# Designing a minibinder for the molybdopterin synthase sulfur carrier subunit

How can a small helical protein cover a surface where aromatic rings lie among positive charges? This site on the molybdopterin synthase sulfur carrier subunit from Alphaproteobacteria combines both with a tail ending in two glycines. Covering nonpolar surface is generally favorable, but polar groups that lose their water need new partners.

Target sequence: MTIMKVSYFSWLRLKTGTAAEEIQLPEDCRTLSELVTHLTGRHPALGEIADARGAMRFTVNRRYVEGTHVLSATDEVGLFPPVTGG

Starting binder, 68 residues: SYEELQEALDELYRLVDVATDDEIDRVLDRLHAMYKSGHSFDELEEANRKAIAVLRARKAAREAARNQ

Structure prediction before any mutation:
């Protein structure tokens, strides 16, 4: 079983109702940007952030990365919203 | 400016390999609360810089203790 951990930092956890969750990376989801779109389906409140995607920041396996980063199914992903949001 | 604050925050995000999620999240929560209470972008940049210095000092102290 392949498990990806997604952590929601700062005020994102108020939008999702959790600080972290474990998911299975969808097969059609290759990049962080695509993952954010998928996560908006799980947590519709994230939709406002998806529209301002350039302001969101990301880590994968505790490394700072761009939204174009290609994901592996067991990656640990950190999502960081803009400080000016929420 | 907002863009300058975001560039400064990029340095904070690079610390995820040396700080815990709780430490990073606490810094971000404080910065968000400062924004919501009307602090300027310059004040947020200052607070971010101070937080980064603390996290880096803690990393250096842990590494120094390991070498002792």
């Amino acid at each position: 079983m392949t498990i990806m951990k997604v952590s929601y930092f700062s005020w994102l956890r108020l939008k999702t109702g959790t600080a972290a969750e474990e998911i299975q990376l969808p097969e059609d989801c290759r990049t962080l940007s695509e993952l954010v779109t998928h996560l908006t389906g799980r947590h519709p409140a994230l939709g406002e952030i998806a529209d301002a995607r350039g302001a969101m920041r990301f880590t994968v396996n505790r490394r700072y990365v761009e939204g174009t980063h290609v994901l592996s199914a067991t990656d640990e992903v950190g999502l960081f919203p803009p400080v000016t949001g929420g | 400016s907002y863009e300058e604050l975001q560039e400064a925050l990029d340095e904070l995000y690079r610390l995820v390999d040396v700080a815990t999620d709780d430490e990073i999240d606490r810094v971000l929560d404080r910065l968000h609360a400062m924004y919501k209470s009307g602090h300027s972008f310059d004040e947020l940049e200052e607070a971010n810089r101070k937080a980064i210095a603390v996290l880096r000092a803690r990393k250096a102290a842990r590494e120094a203790a390991r070498n002792q």

Every structure and outcome here is computed, and none rests on a measurement. Each step makes one or more substitutions in the reference, meaning the best design so far, and is compared with it.

## The target's tail and the F9 patch

Step 1. What does Y2→N, at the start of the binder's helix 1, do?

Prediction: Predicted affinity is about the same, so the starting design remains the reference. Y2 rests against T84 in the target's tail, which the shorter asparagine hardly reaches. Elsewhere, binder H32 gains a hydrogen bond to the target backbone at V83, while binder K36 loses one at G86. The ring appears dispensable.

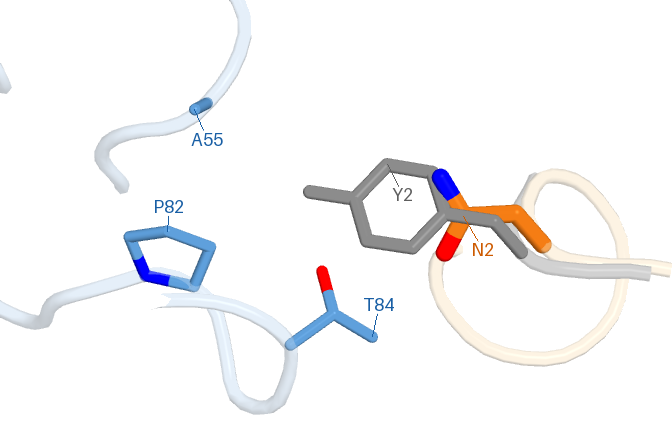
Y2→N near target A55, P82 and T84, with the old side chain gray, the new one orange and target residues blue. In every panel, a dashed line is a polar contact in that particular model; some don't hold up in repeat predictions, and the text doesn't count them.

Step 2. How does the binder fare with D25→N in helix 2?

Prediction: Predicted affinity is much higher, and this design becomes the reference. D25 lies against target F9, hydrogen-bonds to the backbone of S10 and forms a salt bridge with R13. Asparagine keeps the F9 and S10 interactions and packs against R13 instead, while binder L44 gains contact with target V83. A neutral amide of similar size probably preserves the fit while costing less to take out of water.

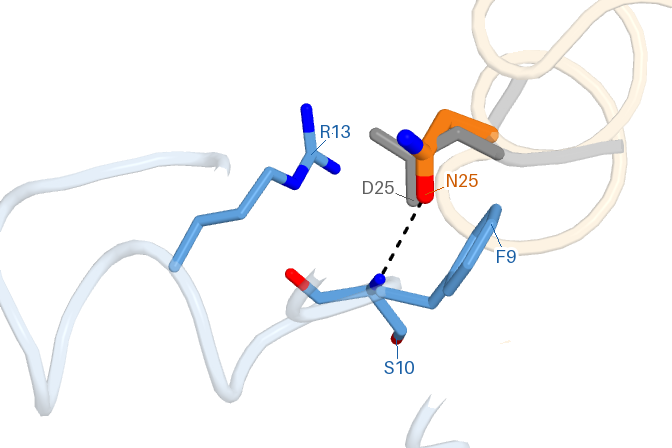
D25→N with target F9, S10 and R13.

Step 3. What follows from E7→D in the binder's helix 1?

Prediction: There is little change in predicted affinity, and E7 stays. Neither acid makes lasting contact with the target, and the substitution preserves the charge.

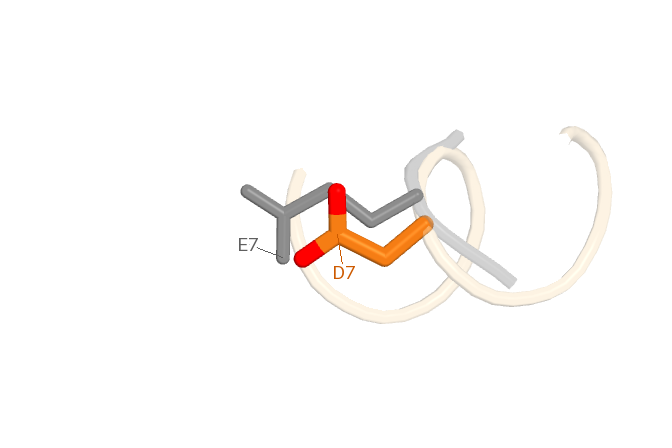
E7→D, with no target residue near enough to be drawn.

Step 4. What happens when D21→F, N25→E and L28→N are combined in the binder's helix 2?

Prediction: The combination has much lower predicted affinity and is dropped. In the reference, these residues all touch target F9. D21 also pairs with target R62, N25 bonds to the S10 backbone, and L28 covers S10 and F80. The variant cannot be placed reliably, so its contacts are unknown. Reshuffling polar and nonpolar groups around F9 may spoil the match, but no single substitution can be blamed.

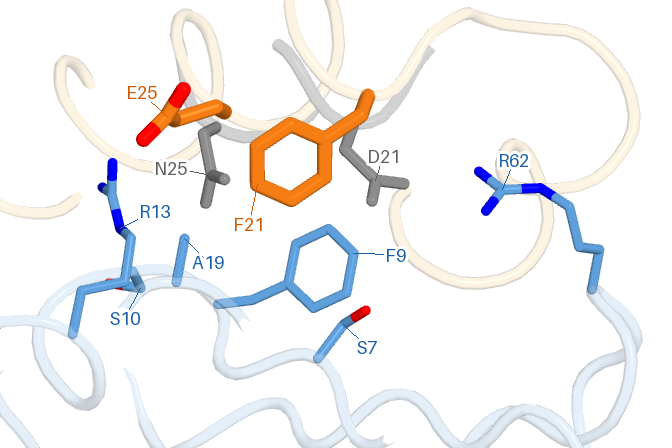
D21→F and N25→E laid onto the reference pose, near target F9, S10, R13 and R62.

## The target's strands and the S10 loop

Step 5. How do Y2→Q and V16→W in the binder's helix 1, together with I24→F in helix 2, affect it?

Prediction: Predicted affinity is much lower, and the reference stands. V16 fits against target T59, R62 and F80, with a backbone hydrogen bond to R62. Tryptophan also reaches F9 but loses that bond. F24 gives up the contact that I24 makes with F9, and Q2 loses an already marginal touch on the tail.

Binder D10 also loses its hydrogen bond to target Y64, while binder L28 and L44 part from F9 and V83, respectively. The larger rings may crowd the interface, though their effects are not separated.

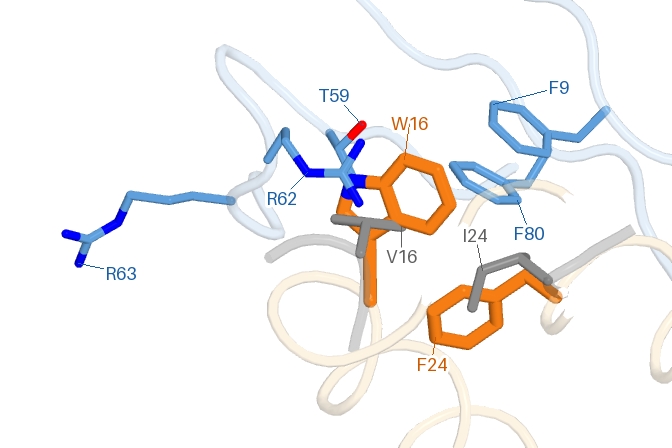
V16→W and I24→F with target F9, T59, R62 and F80.

Step 6. What comes of D10→W and R14→I in the binder's helix 1, plus N25→W in helix 2?

Prediction: These substitutions give much lower predicted affinity, and none is kept. In the reference, D10 engages target R57 and Y64, R14 leans on Y64, and N25 sits among F9, S10 and R13. No dependable bound arrangement emerges for the variant. The bulk of tryptophan is a possible cause, but the responsible position is unclear.

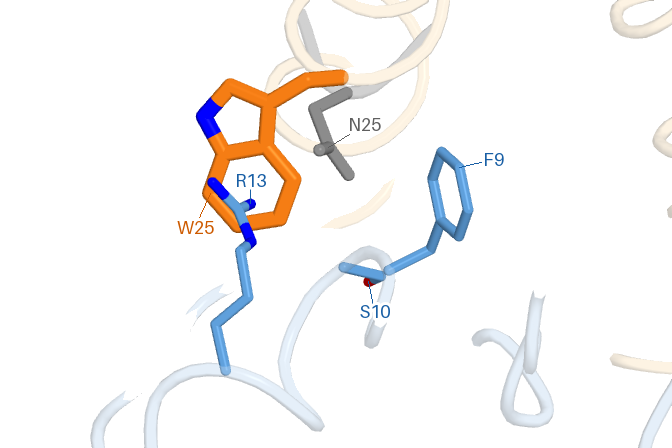
N25→W laid onto the reference pose, beside target F9, S10 and R13.

Step 7. What does N25→V do on its own in the binder's helix 2?

Prediction: Predicted affinity is much lower, so N25 remains. The variant has no trustworthy placement on the target. Valine's side chain cannot replace asparagine's hydrogen bond to the target's S10 backbone, and its branching close to the main chain is less comfortable in a helix. Either could contribute, suggesting that being small and neutral is not enough here.

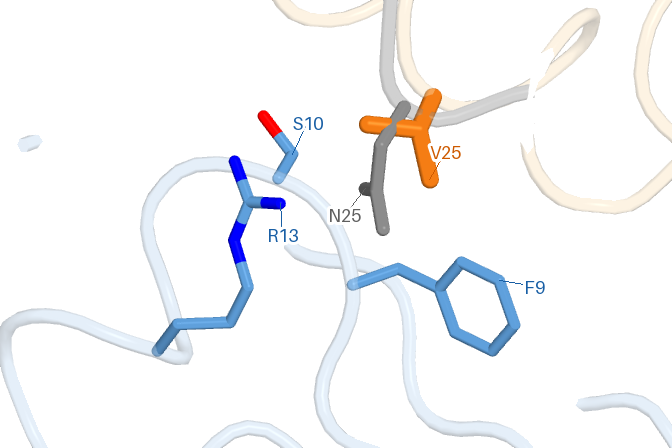
N25→V with target F9, S10 and R13.

## The target's arginines and Y64

Step 8. How does the binder respond to D21→N, early in helix 2?

Prediction: Predicted affinity holds roughly level, and the reference keeps D21. Both side chains touch target F9, and the salt bridge to target R62 becomes a hydrogen bond. A neutral polar partner seems to serve this arginine about as well as a charged one.

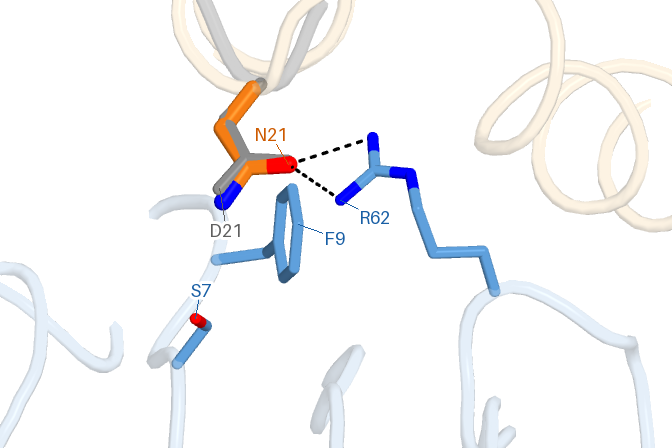
D21→N with target S7, F9 and R62.

Step 9. What is the effect of A19→V, in the loop between the binder's first two helices?

Prediction: It leaves predicted affinity essentially unchanged and is not carried forward. Either residue bonds to target R62 through its backbone, which may explain why the side chain matters little. An added contact between binder D17 and R62 brings no evident benefit.

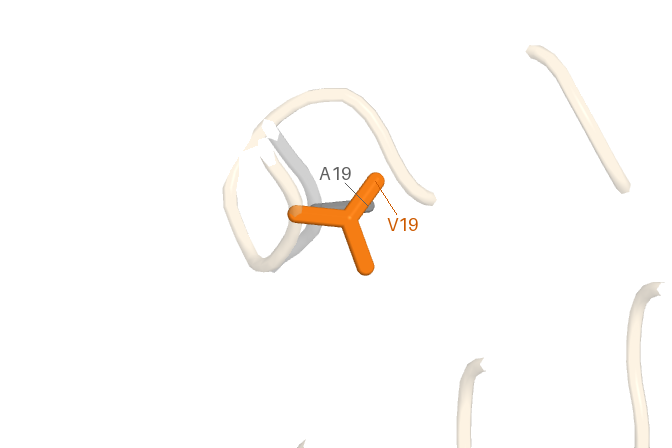
A19→V, with no target residue near enough to be drawn.

Step 10. What happens with R14→F in the binder's helix 1?

Prediction: Predicted affinity is lower, and R14 is retained. Arginine and phenylalanine both lie against target Y64, so the contacts do not explain the difference. Arginine's flexibility or its water-compatible tip might suit the position better.

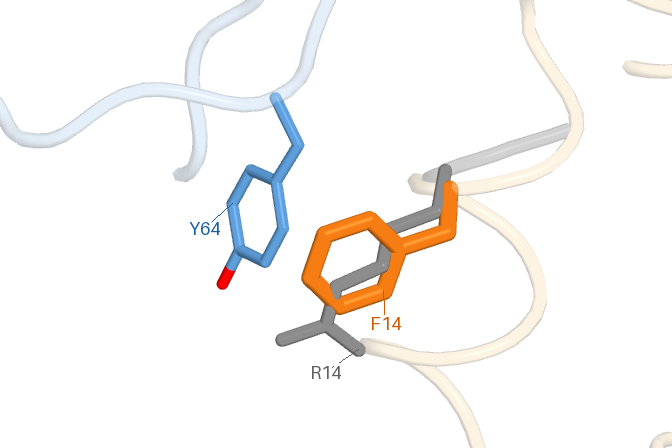
R14→F beside target Y64.

Step 11. How does D29→Y in the binder's helix 2 compare with the reference?

Prediction: Its predicted affinity is much lower, so D29 stays. The salt bridge to target R13 disappears, and tyrosine only grazes S10. Binder L28 also loses contact with S10. With position 25 now neutral, D29 may be especially valuable as the acidic partner of R13.

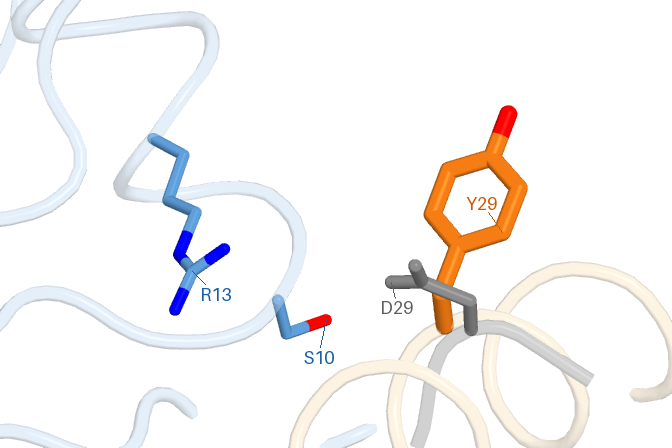
D29→Y with target S10 and R13.

Step 12. What follows from D10→I in the binder's helix 1?

Prediction: Predicted affinity is higher, and I10 joins N25 in the new reference. Aspartate forms a salt bridge with target R57 and both touches and hydrogen-bonds to Y64. Isoleucine keeps only the packing against Y64. As in step 2, the acid's polar interactions may not repay the cost of shedding water. Isoleucine also offers the ring a nonpolar surface.

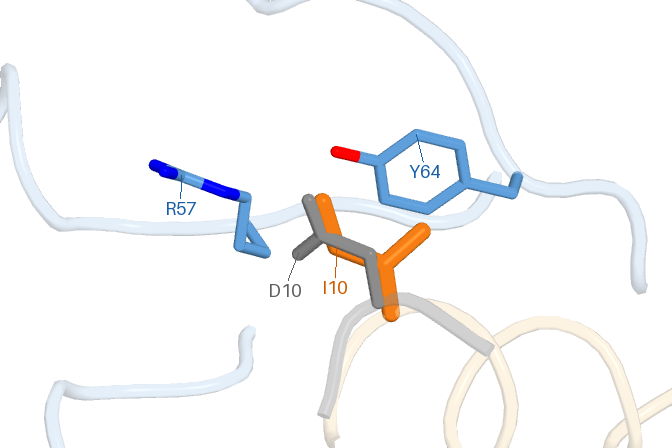
D10→I with target R57 and Y64.

Step 13. What does D17→E, near the end of the binder's helix 1, do?

Prediction: Predicted affinity hardly moves, and D17 remains. Aspartate only brushes target R62, whereas the glutamate variant forms a hydrogen bond with it from backbone to backbone. That bond does not use the longer side chain, and it appears to add little overall.

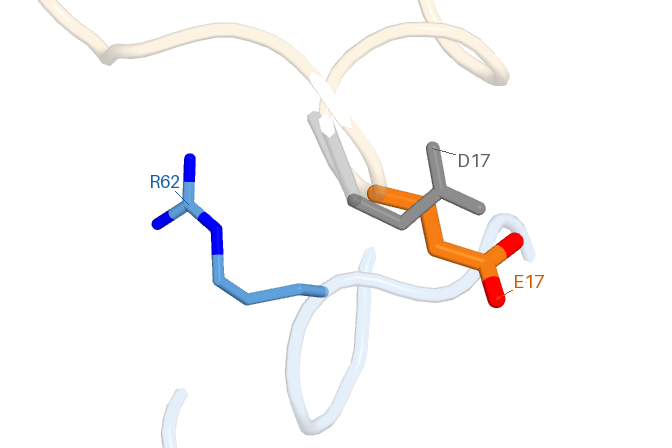
D17→E beside target R62.

## Across the site, from the tail to the strands

Step 14. How does the binder fare with H32→M in helix 2?

Prediction: Methionine gives lower predicted affinity and is set aside. Both residues pack against target W11 and V83, but only histidine hydrogen-bonds to the backbone of G85. Binder I10 gains contact with target R57, while binder L44 loses V83. The missing bond to the tail is a plausible cause, since methionine replaces histidine's bulk without its polar ring nitrogens.

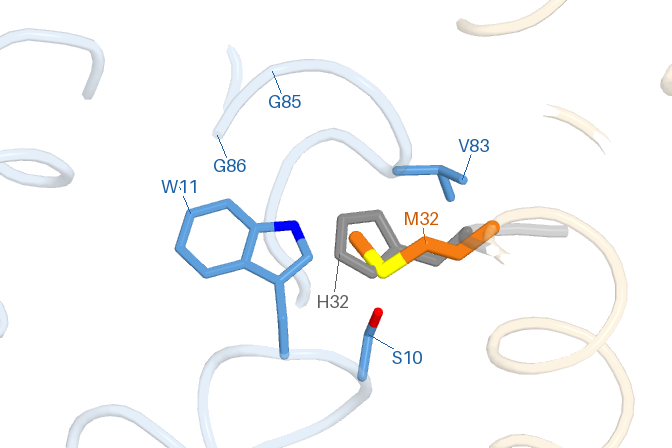
H32→M with target W11, V83, G85 and G86.

Step 15. What does D21→N in helix 2 do now that the binder carries I10?

Prediction: Predicted affinity is again about the same, and D21 is kept. Contact with target F9 persists, and a hydrogen bond replaces the salt bridge to R62. The tolerance seen in step 8 thus holds with either residue at position 10.

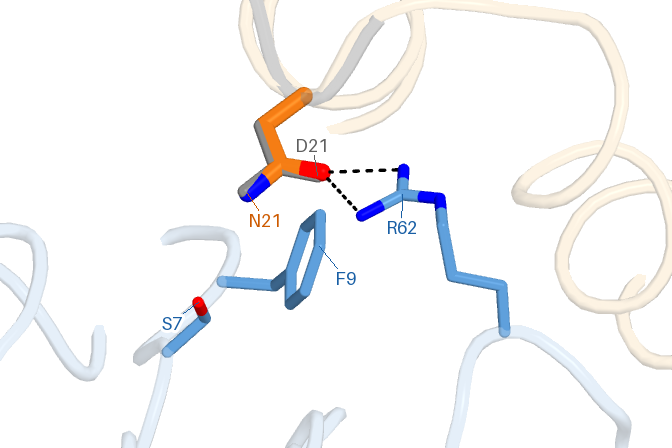
D21→N near target S7, F9 and R62.

Step 16. What results from combining E7→D, R14→G and D17→A in the binder's helix 1?

Prediction: Much lower predicted affinity leaves the reference in place. Position 7 still has no lasting target contact, and position 17 still only skims target R62, but glycine removes the packing of R14 against Y64. Binder L28, F41 and L44 also lose contact with target F9, T84 and V83, respectively. Glycine could loosen the helix and disturb distant contacts, although this step does not isolate it.

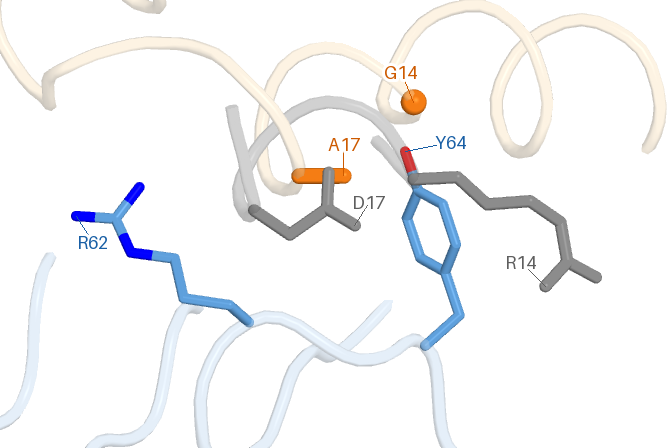
R14→G and D17→A with target R62 and Y64.

Step 17. What is the effect of N25→Y in the binder's helix 2?

Prediction: Predicted affinity is much lower, and asparagine stays. No reliable bound structure is obtained. The large ring probably cannot fit between target F9 and R13 while reproducing asparagine's bond to the S10 backbone. Together with the valine result, this suggests that both shape and hydrogen bonding matter.

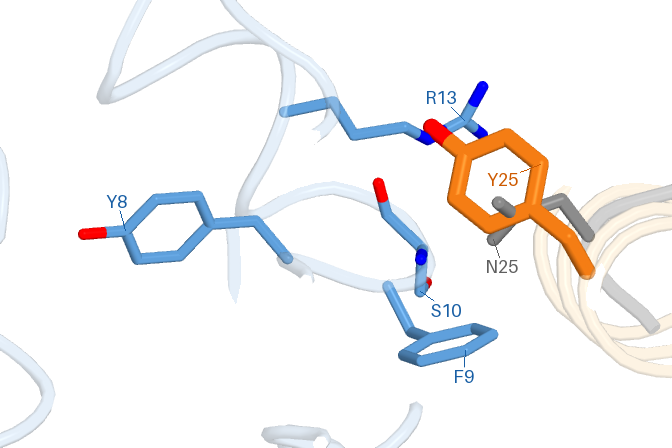
N25→Y laid onto the reference pose, near target Y8, F9, S10 and R13.

Step 18. How does the binder respond to Y13→S in helix 1?

Prediction: With serine, predicted affinity is much lower, so Y13 is retained. Tyrosine spans target R57, Y64 and F80, whereas serine scarcely reaches Y64. The binder shifts, its I10 and R14 leave Y64, and its L28 leaves F9. The ring seems both to cover this patch and to position its neighbors.

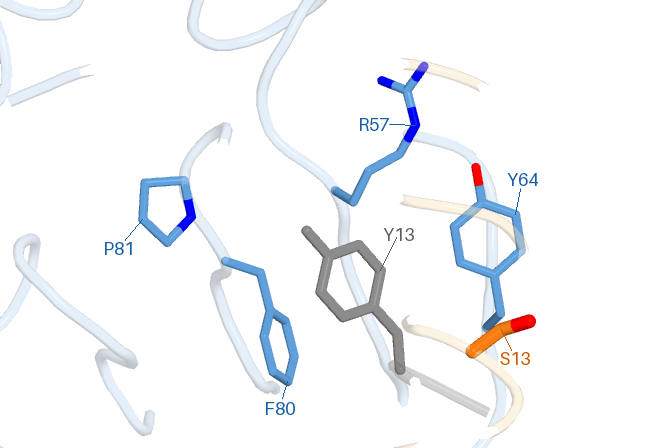
Y13→S with target R57, Y64, F80 and P81.

Step 19. What happens with Q6→D in the binder's helix 1, alongside N48→T and E63→D in helix 3?

Prediction: Predicted affinity is higher, and all three enter the reference. Q6 makes only glancing contact with target V83, while D6 forms a salt bridge with R57, which lost its acidic partner in step 12. Binder I10 gains contact with R57, and binder Y35 gains V83 as H32 loses it. Positions 48 and 63 have no lasting target contact before or after. The new salt bridge is the most direct explanation, but the gain belongs to the three substitutions together.

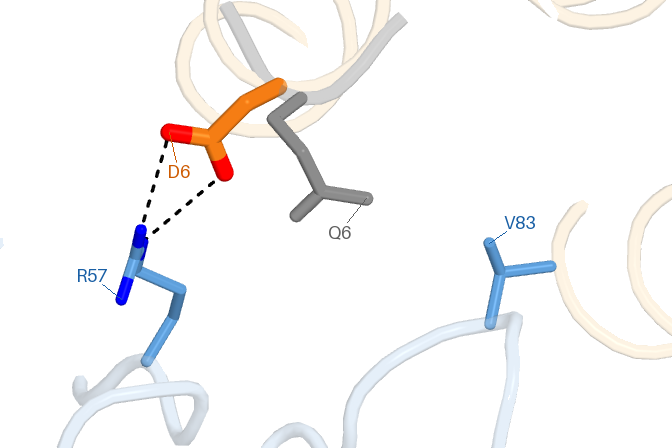
Q6→D with target R57 and V83.

## The whole interface

The best design carries Q6→D, D10→I, D25→N, N48→T and E63→D. Its predicted affinity is much higher than that of the starting binder, and its interface is modelled with confidence.

Final sequence: SYEELDEALIELYRLVDVATDDEINRVLDRLHAMYKSGHSFDELEEATRKAIAVLRARKAARDAARNQ

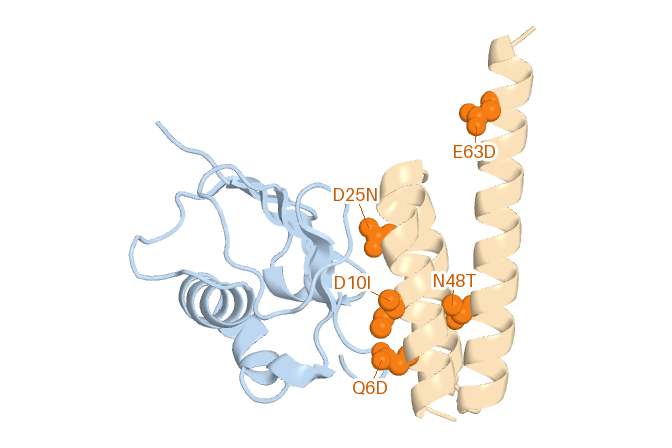
The final complex, with the target pale blue, the binder pale orange and side chains that differ from the start as orange spheres.

## What this target wants from a binder

Over target R57, Y64 and F80, the predictions favor a broad aromatic side chain at binder position 13, flanked by nonpolar I10 and the long side chain of R14. An acid at position 6 can reach R57, though its benefit is seen only in combination.

Around target F9, S10 and R13, they favor a compact, neutral hydrogen-bonding residue, asparagine, at binder position 25 and an acid at 29. Binder V16, I24 and L28 supply aliphatic packing on the target's strands, but their individual contributions are untested. Position 21 accepts aspartate or asparagine opposite target R62. Along the target's tail, the predictions favor binder H32, which bonds to the backbone, while Y35, F41 and L44 cover target V83 and T84.

The predictions argue against valine or tyrosine at binder position 25, serine at 13, tyrosine at 29, phenylalanine at 14 and methionine at 32. Paired large rings at 16 and 24, and glycine at 14, are suspect on the evidence of combined substitutions. Acids facing the target's arginines are best judged one position at a time: the predictions favor keeping D29, but prefer isoleucine at 10 and asparagine at 25.